User: Which surface of the target, a BACON domain-containing protein from Bacteroidota, does this antibody Fv cover?

Target: MKTRKKKITSLFILTMISLAFTACSKDDGGSDNVPNASVHKMILKAETSGSTIHHILYGYDDEMTSVSGISETSWTSQEIVLPENASVANFTANAVGVNDASTLKLQIFIDGVLKKEEVGTGTILSVRTHHNLR

Starting Fv: VH: QITLKESGPTLVKPTQTLTLTCTFSGFSLDEWFYHDSWIRQPPGKALEWLALIAFEDLTKNNPSLKSRLTVTKDTSKNQVVLTMTNMDPVDTATYYCARRDAQTGFAYWGQGTLVTVSS VL: DIQMTQSPSSLSTSVGDRVTITCRASQGIREYLAWYQQKPGKAPKLLIYEASYLQSGVASRFSGSGSGTDFTFTISSLQPEDVATYFCQQDRNLPWTFGQGTKLEIK

Advisor: Mostly strands, from His54 and His55 across Val96 and Ile124 to Glu118, Arg128 and His130. Numbering is sequential along each chain; binder residues are marked heavy or light, and unmarked ones are the target's. All structures and binding changes are predicted, not measured.

User: Where does heavy p.Asp30Lys, p.Trp32Glu and p.His35Glu land relative to the start?

Advisor: Above it in predicted binding, becoming the running best. Heavy Glu32 keeps tryptophan's His55 contact and backbone hydrogen bond to Asn94 but leaves His54. Heavy Lys30 and heavy Glu35 make no lasting contact, so the gain has no clear source.

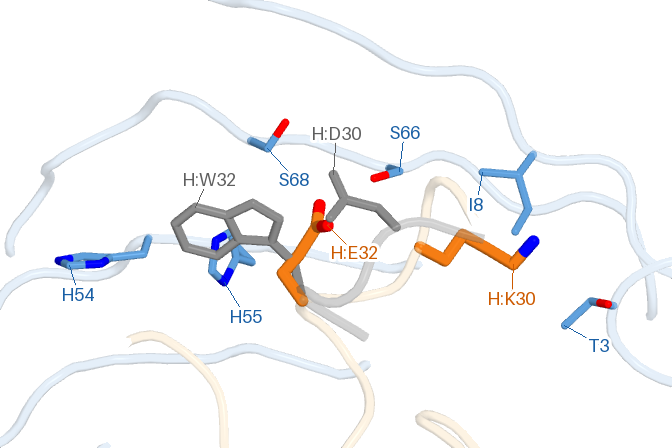
Heavy p.Trp32Glu and p.Asp30Lys near His54 and His55, with old side chains gray, new ones orange and target residues blue. Here and below, any dashes link polar atoms that lie close in one sampled model; a bond that most other predictions lack is treated as absent in the text.

User: Claim: heavy p.Phe55His and p.Arg100Tyr with light p.Glu31Tyr beats the running best. Agree?

Advisor: Disagree; predicted binding is far worse, and no reliable pose emerges. Heavy Phe55 lay against Ala95, Val96 and Ile124, light Glu31 paired with Lys116, and heavy Arg100 sat near Arg128. Lost packing and pairing may outweigh any relief of charge repulsion.

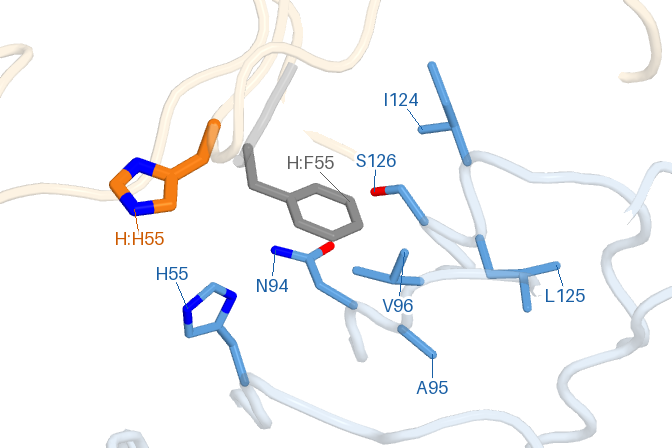
Heavy p.Phe55His overlaid on the earlier pose, beside Val96 and Ile124.

User: Say whether heavy p.Glu56Ile hurts or helps.

Advisor: It hurts predicted binding. In CDR-H2, glutamate packed against His54 and hydrogen-bonded to it. Isoleucine only grazes His54 and Val96, and its inability to form that bond probably matters.

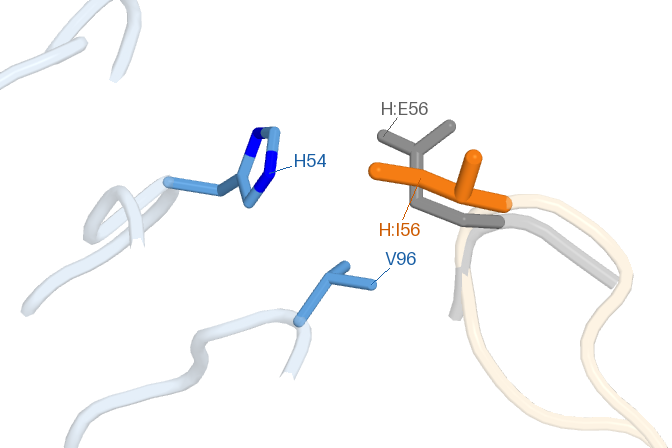
Heavy p.Glu56Ile beside His54 and Val96.

User: Where does the round with heavy p.Lys30Asp, p.Lys60Thr and p.Ala102Ser land?

Advisor: Below the running best, as modelled. Heavy Asp30 reaches Ile8, and heavy Thr60 retains the Ile124 contact. Heavy Ser102 keeps a backbone bond to Arg128 but loses the one to Thr92. Neighbouring backbone bonds go too, suggesting a disturbed CDR-H3, though no substitution is isolated.

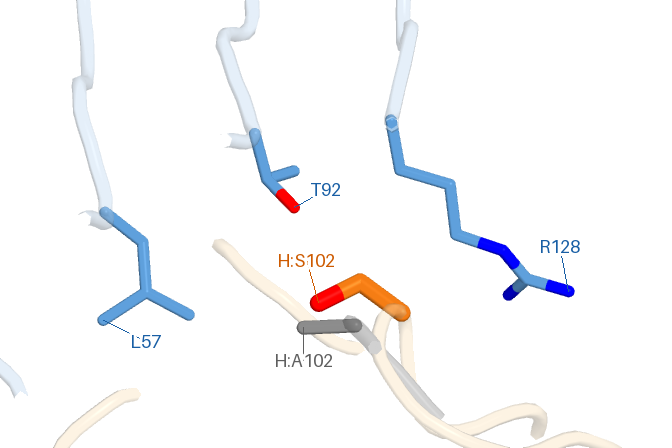
Heavy p.Ala102Ser near Leu57, Thr92 and Arg128.

User: Claim: light p.Tyr49Arg makes a better binder. Agree?

Advisor: Disagree; it is predicted to bind worse. This framework tyrosine rested on His130, whereas arginine finds no stable partner, and CDR-H3 loses contacts with Leu57, Thr92 and Arg128. The ring may help seat that loop.

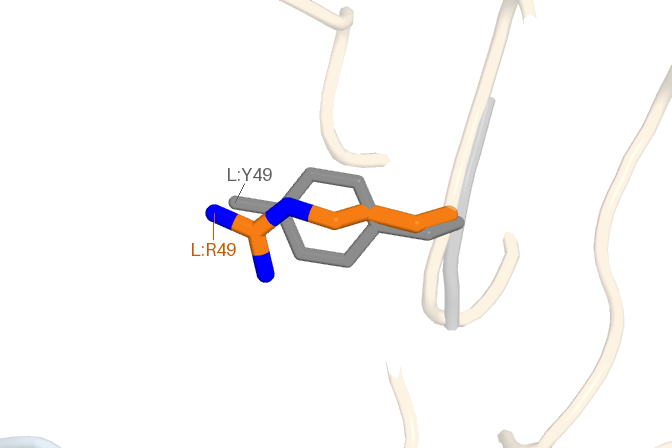
Light p.Tyr49Arg, with the old binder overlaid on the new pose.

User: Do heavy p.Lys30Trp and p.Thr59Tyr with light p.Arg30Trp hurt or help?

Advisor: They hurt predicted binding greatly. Heavy Trp30 gains Leu57 and Ser66, while heavy Tyr59 only brushes Ile124, as threonine did. Light Trp30 forfeits arginine's salt bridge to Glu118 and bond to the Glu117 backbone. The pose shifts, and the new packing apparently cannot compensate.

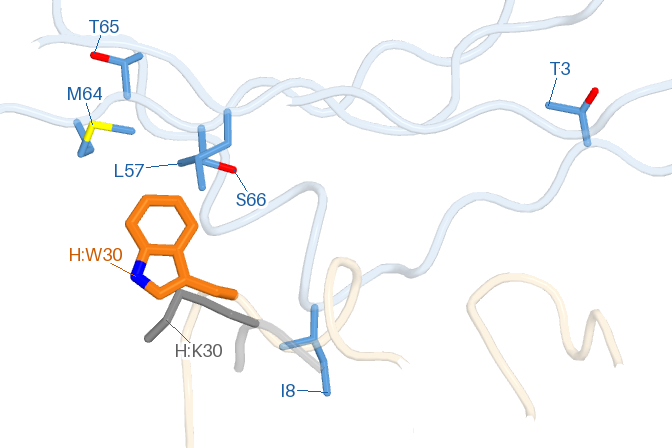
Heavy p.Lys30Trp near Leu57 and Ser66.

User: Where does heavy p.Lys60Glu with light p.Tyr49Arg and p.Ser56Val land?

Advisor: Far below the running best in the predictions, with no trustworthy pose. Heavy Lys60 touched Ile124 and light Tyr49 touched His130; light Ser56 had no regular partner. Light p.Tyr49Arg is unfavorable alone, but the other two cannot be judged separately.

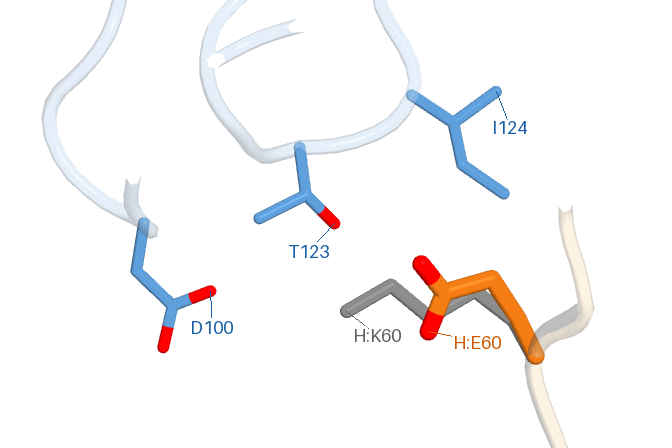
Heavy p.Lys60Glu overlaid on the earlier pose, near Asp100 and Ile124.

User: Claim: light p.Leu94Phe improves on the running best. Agree?

Advisor: Agree, it is predicted to bind better and is carried forward. Neither side chain at this CDR-L3 position holds the target, but heavy Glu35 gains a hydrogen bond to Ser126 and heavy Glu56 meets Val96. The larger ring may act indirectly, adjusting the heavy loops.

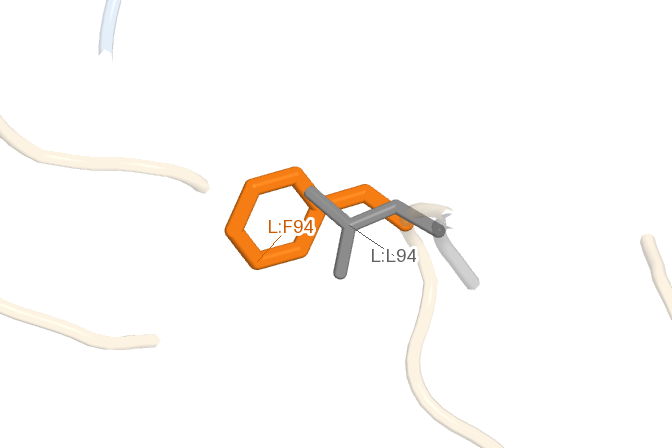
Light p.Leu94Phe, with no target residue close enough to draw.

User: Say whether heavy p.Thr104Val with light p.Tyr32Thr and p.Arg92His hurts or helps.

Advisor: Neither; computed binding is about equal, so the running best stays. Heavy Val104 and light Thr32 lose hydrogen bonds to Arg128, the latter also to Glu118, and light His92 loses the Glu118 salt bridge. New interactions, including heavy Lys60 pairing with Asp100, may offset this.

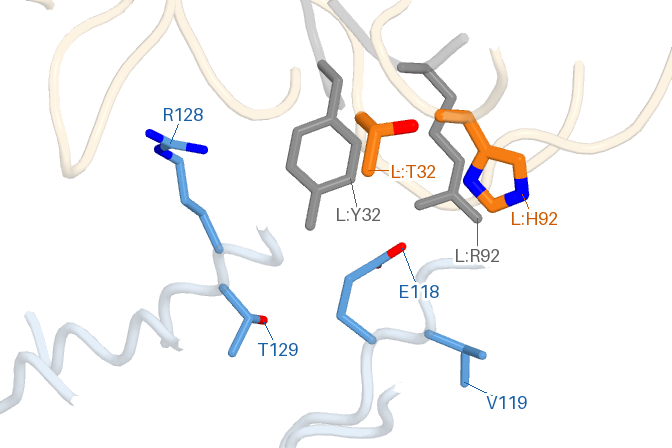
Light p.Tyr32Thr and p.Arg92His near Glu118, Val119 and Arg128.

User: Where does heavy p.Glu56Arg land?

Advisor: On par in predicted binding, and it is not kept. Like glutamate, arginine hydrogen-bonds to His54 and lies against Val96. Since isoleucine fares worse, reach and hydrogen bonding seem to matter more than the sign of the charge.

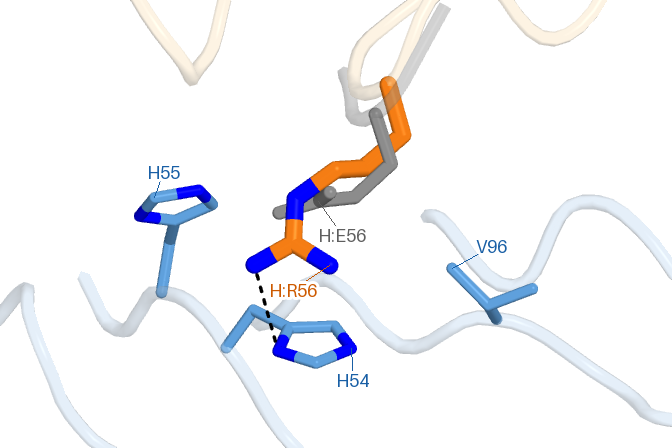
Heavy p.Glu56Arg beside His54, His55 and Val96.

User: Claim: heavy p.Glu35Leu binds better than the running best. Agree?

Advisor: Agree, as modelled, and it becomes the running best. This CDR-H1 position trades its hydrogen bond to Ser126 for packing against it, while heavy Ala54 gains Ile124 and heavy Leu29 gains Ile8. Leucine plausibly fills the space without the cost of burying a charge.

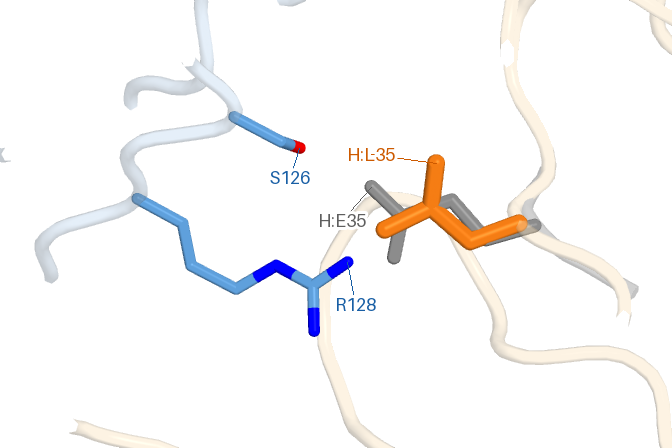
Heavy p.Glu35Leu near Ser126 and Arg128.

User: Does heavy p.Gly105His with light p.Tyr32Ile and p.Tyr53Arg hurt or help?

Advisor: It hurts predicted binding. Heavy His105 adds only a glancing touch on Arg128. Light Ile32 drops the hydrogen bonds to Glu118 and Arg128. Light Arg53 keeps His130 and bonds to Asn90 but leaves Val88 and Asn132. Losing either tyrosine could contribute.

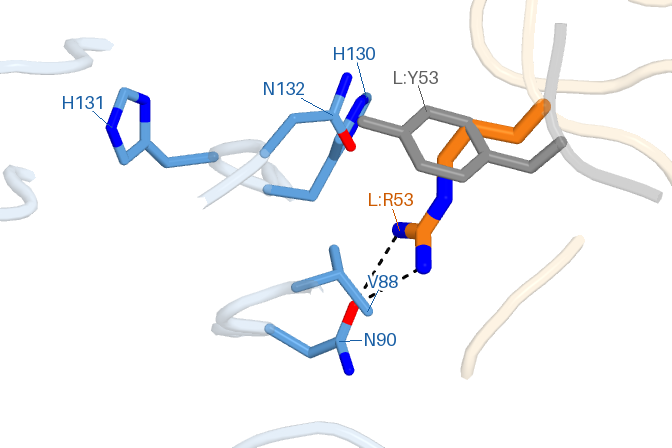
Light p.Tyr53Arg near Val88, Asn90 and His130.

User: Where does the round with heavy p.Phe33Trp and p.Phe55Leu plus light p.Ser56Gly land?

Advisor: Below the running best, by prediction. Heavy Trp33 moves from Leu57 and Ser66 toward Asn94 and Val96, which heavy Phe55 covered; heavy Leu55 holds only His54. Light Gly56 loses a faint Arg4 contact. The two phenylalanines seem better sized for their patches.

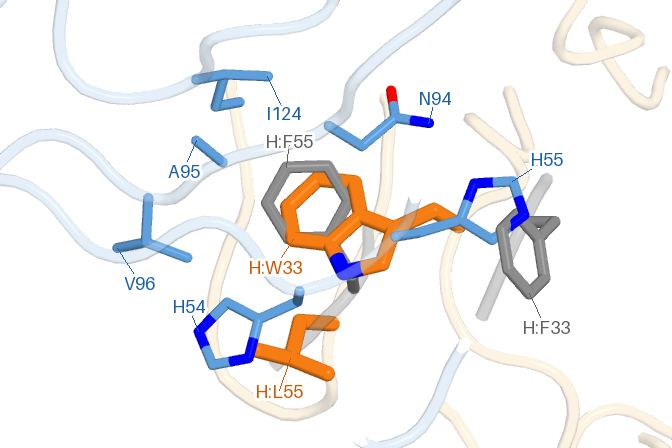
Heavy p.Phe33Trp and p.Phe55Leu near His54 and Val96, with the old binder overlaid on the new pose.

User: Claim: heavy p.Lys30Tyr gives a better binder. Agree?

Advisor: Disagree; predicted binding is about equal, so lysine stays. Lysine skimmed Ser68, whereas tyrosine rests on Leu57, but heavy Ala54 and heavy Phe55 both leave Ile124. Gains and losses may cancel.

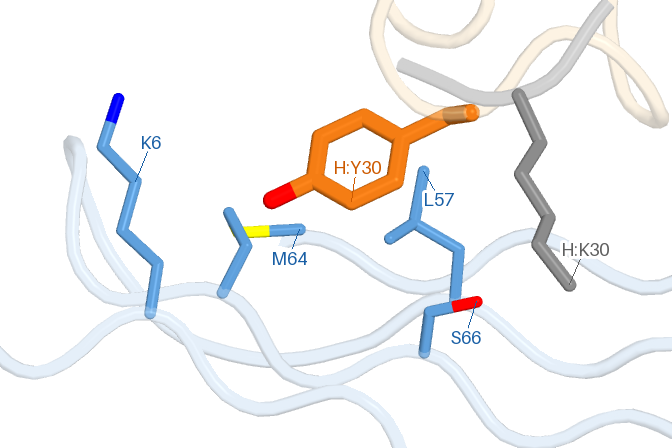
Heavy p.Lys30Tyr near Leu57, with the old binder overlaid on the new pose.

User: Say whether heavy p.Ala54Arg with light p.Tyr53Phe and p.Phe94Ile hurts or helps.

Advisor: It hurts predicted binding severely. Light Phe53 keeps tyrosine's contacts, and light Ile94 loses a marginal one with Ile124. Heavy Arg54 reaches beyond Ile124 to bond with Ala95, Leu125 and Ser126, while heavy Phe55 loses Ala95 and Val96. Arginine may crowd that ring, though removing light Phe94 could also count.

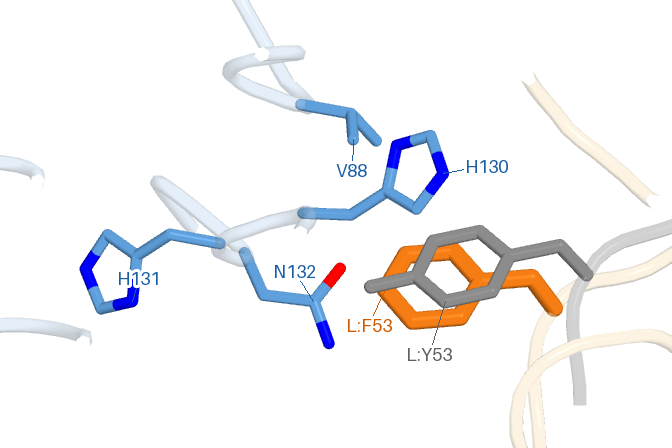
Light p.Tyr53Phe beside Val88, His130 and Asn132.

User: Where does heavy p.Ala54Val alone land?

Advisor: Far below the running best in computed binding. Valine still meets Ile124, but the pose moves, and heavy Glu32 and heavy Phe33 come off His55. There seems to be little room here for anything larger than alanine.

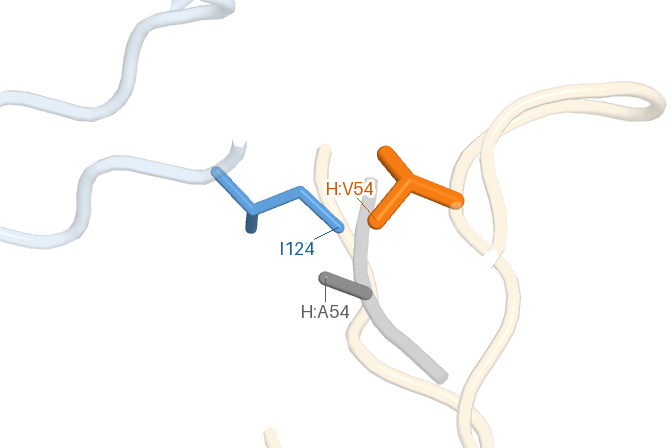
Heavy p.Ala54Val beside Ile124.

User: Claim: heavy p.Glu32Ser, p.Phe33Leu and p.Asp101Glu together beat the running best. Agree?

Advisor: Disagree; weaker binding is expected. Heavy Ser32 bonds to His55 and Asn94 instead of Ser68. Heavy Leu33 keeps His55 but loses Leu57, Ser66 and Ser68, and heavy position 101 has no lasting contact either way. The missing ring is a plausible cause, but it is not isolated.

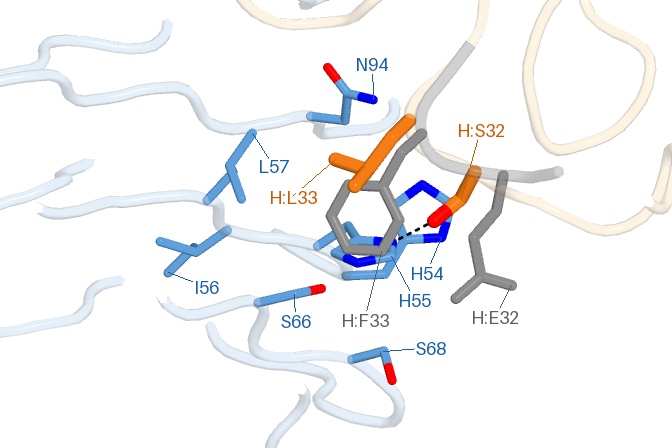
Heavy p.Phe33Leu and p.Glu32Ser near His55, Leu57 and Ser68.

User: Which design is best overall?

Advisor: The one carrying heavy p.Asp30Lys, p.Trp32Glu and p.His35Leu with light p.Leu94Phe, predicted to bind far better than the start in a confidently modelled interface.

Its sequence: VH: QITLKESGPTLVKPTQTLTLTCTFSGFSLKEEFYLDSWIRQPPGKALEWLALIAFEDLTKNNPSLKSRLTVTKDTSKNQVVLTMTNMDPVDTATYYCARRDAQTGFAYWGQGTLVTVSS VL: DIQMTQSPSSLSTSVGDRVTITCRASQGIREYLAWYQQKPGKAPKLLIYEASYLQSGVASRFSGSGSGTDFTFTISSLQPEDVATYFCQQDRNFPWTFGQGTKLEIK

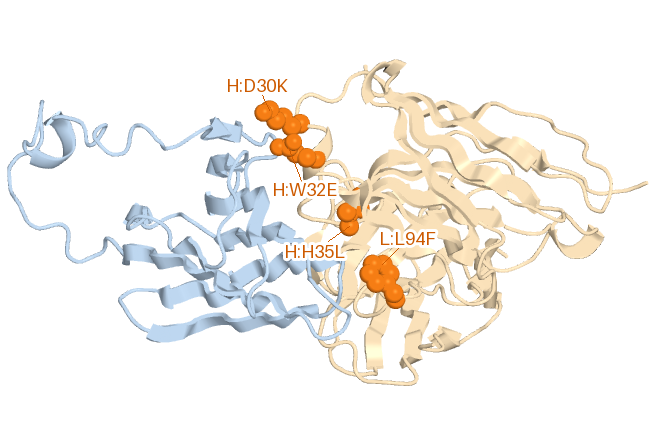
The whole final complex, with the target pale blue, the binder pale orange and side chains differing from the start as orange spheres.

User: What does this target want from a binder?

Advisor: On the heavy chain, the predictions favor phenylalanines at 33, over His55 and Leu57, and at 55, over Val96 and Ile124, although both are varied only in combinations. They favor a small alanine at heavy 54, a nonpolar leucine at heavy 35 against Ser126, and a long hydrogen-bonding side chain at heavy 56 for His54.

On the light chain, they favor rings at 49 and probably 53 against His130, and phenylalanine at 94 as likely indirect support. Light Arg30 and light Arg92 pair with Glu118, though the latter appears replaceable, while the CDR-H3 backbone bonds to Thr92, Arg128 and His130.

The predictions argue against bulk at heavy 54, isoleucine at heavy 56, arginine at light 49, and new contacts that come at the price of displacing the existing aromatic packing.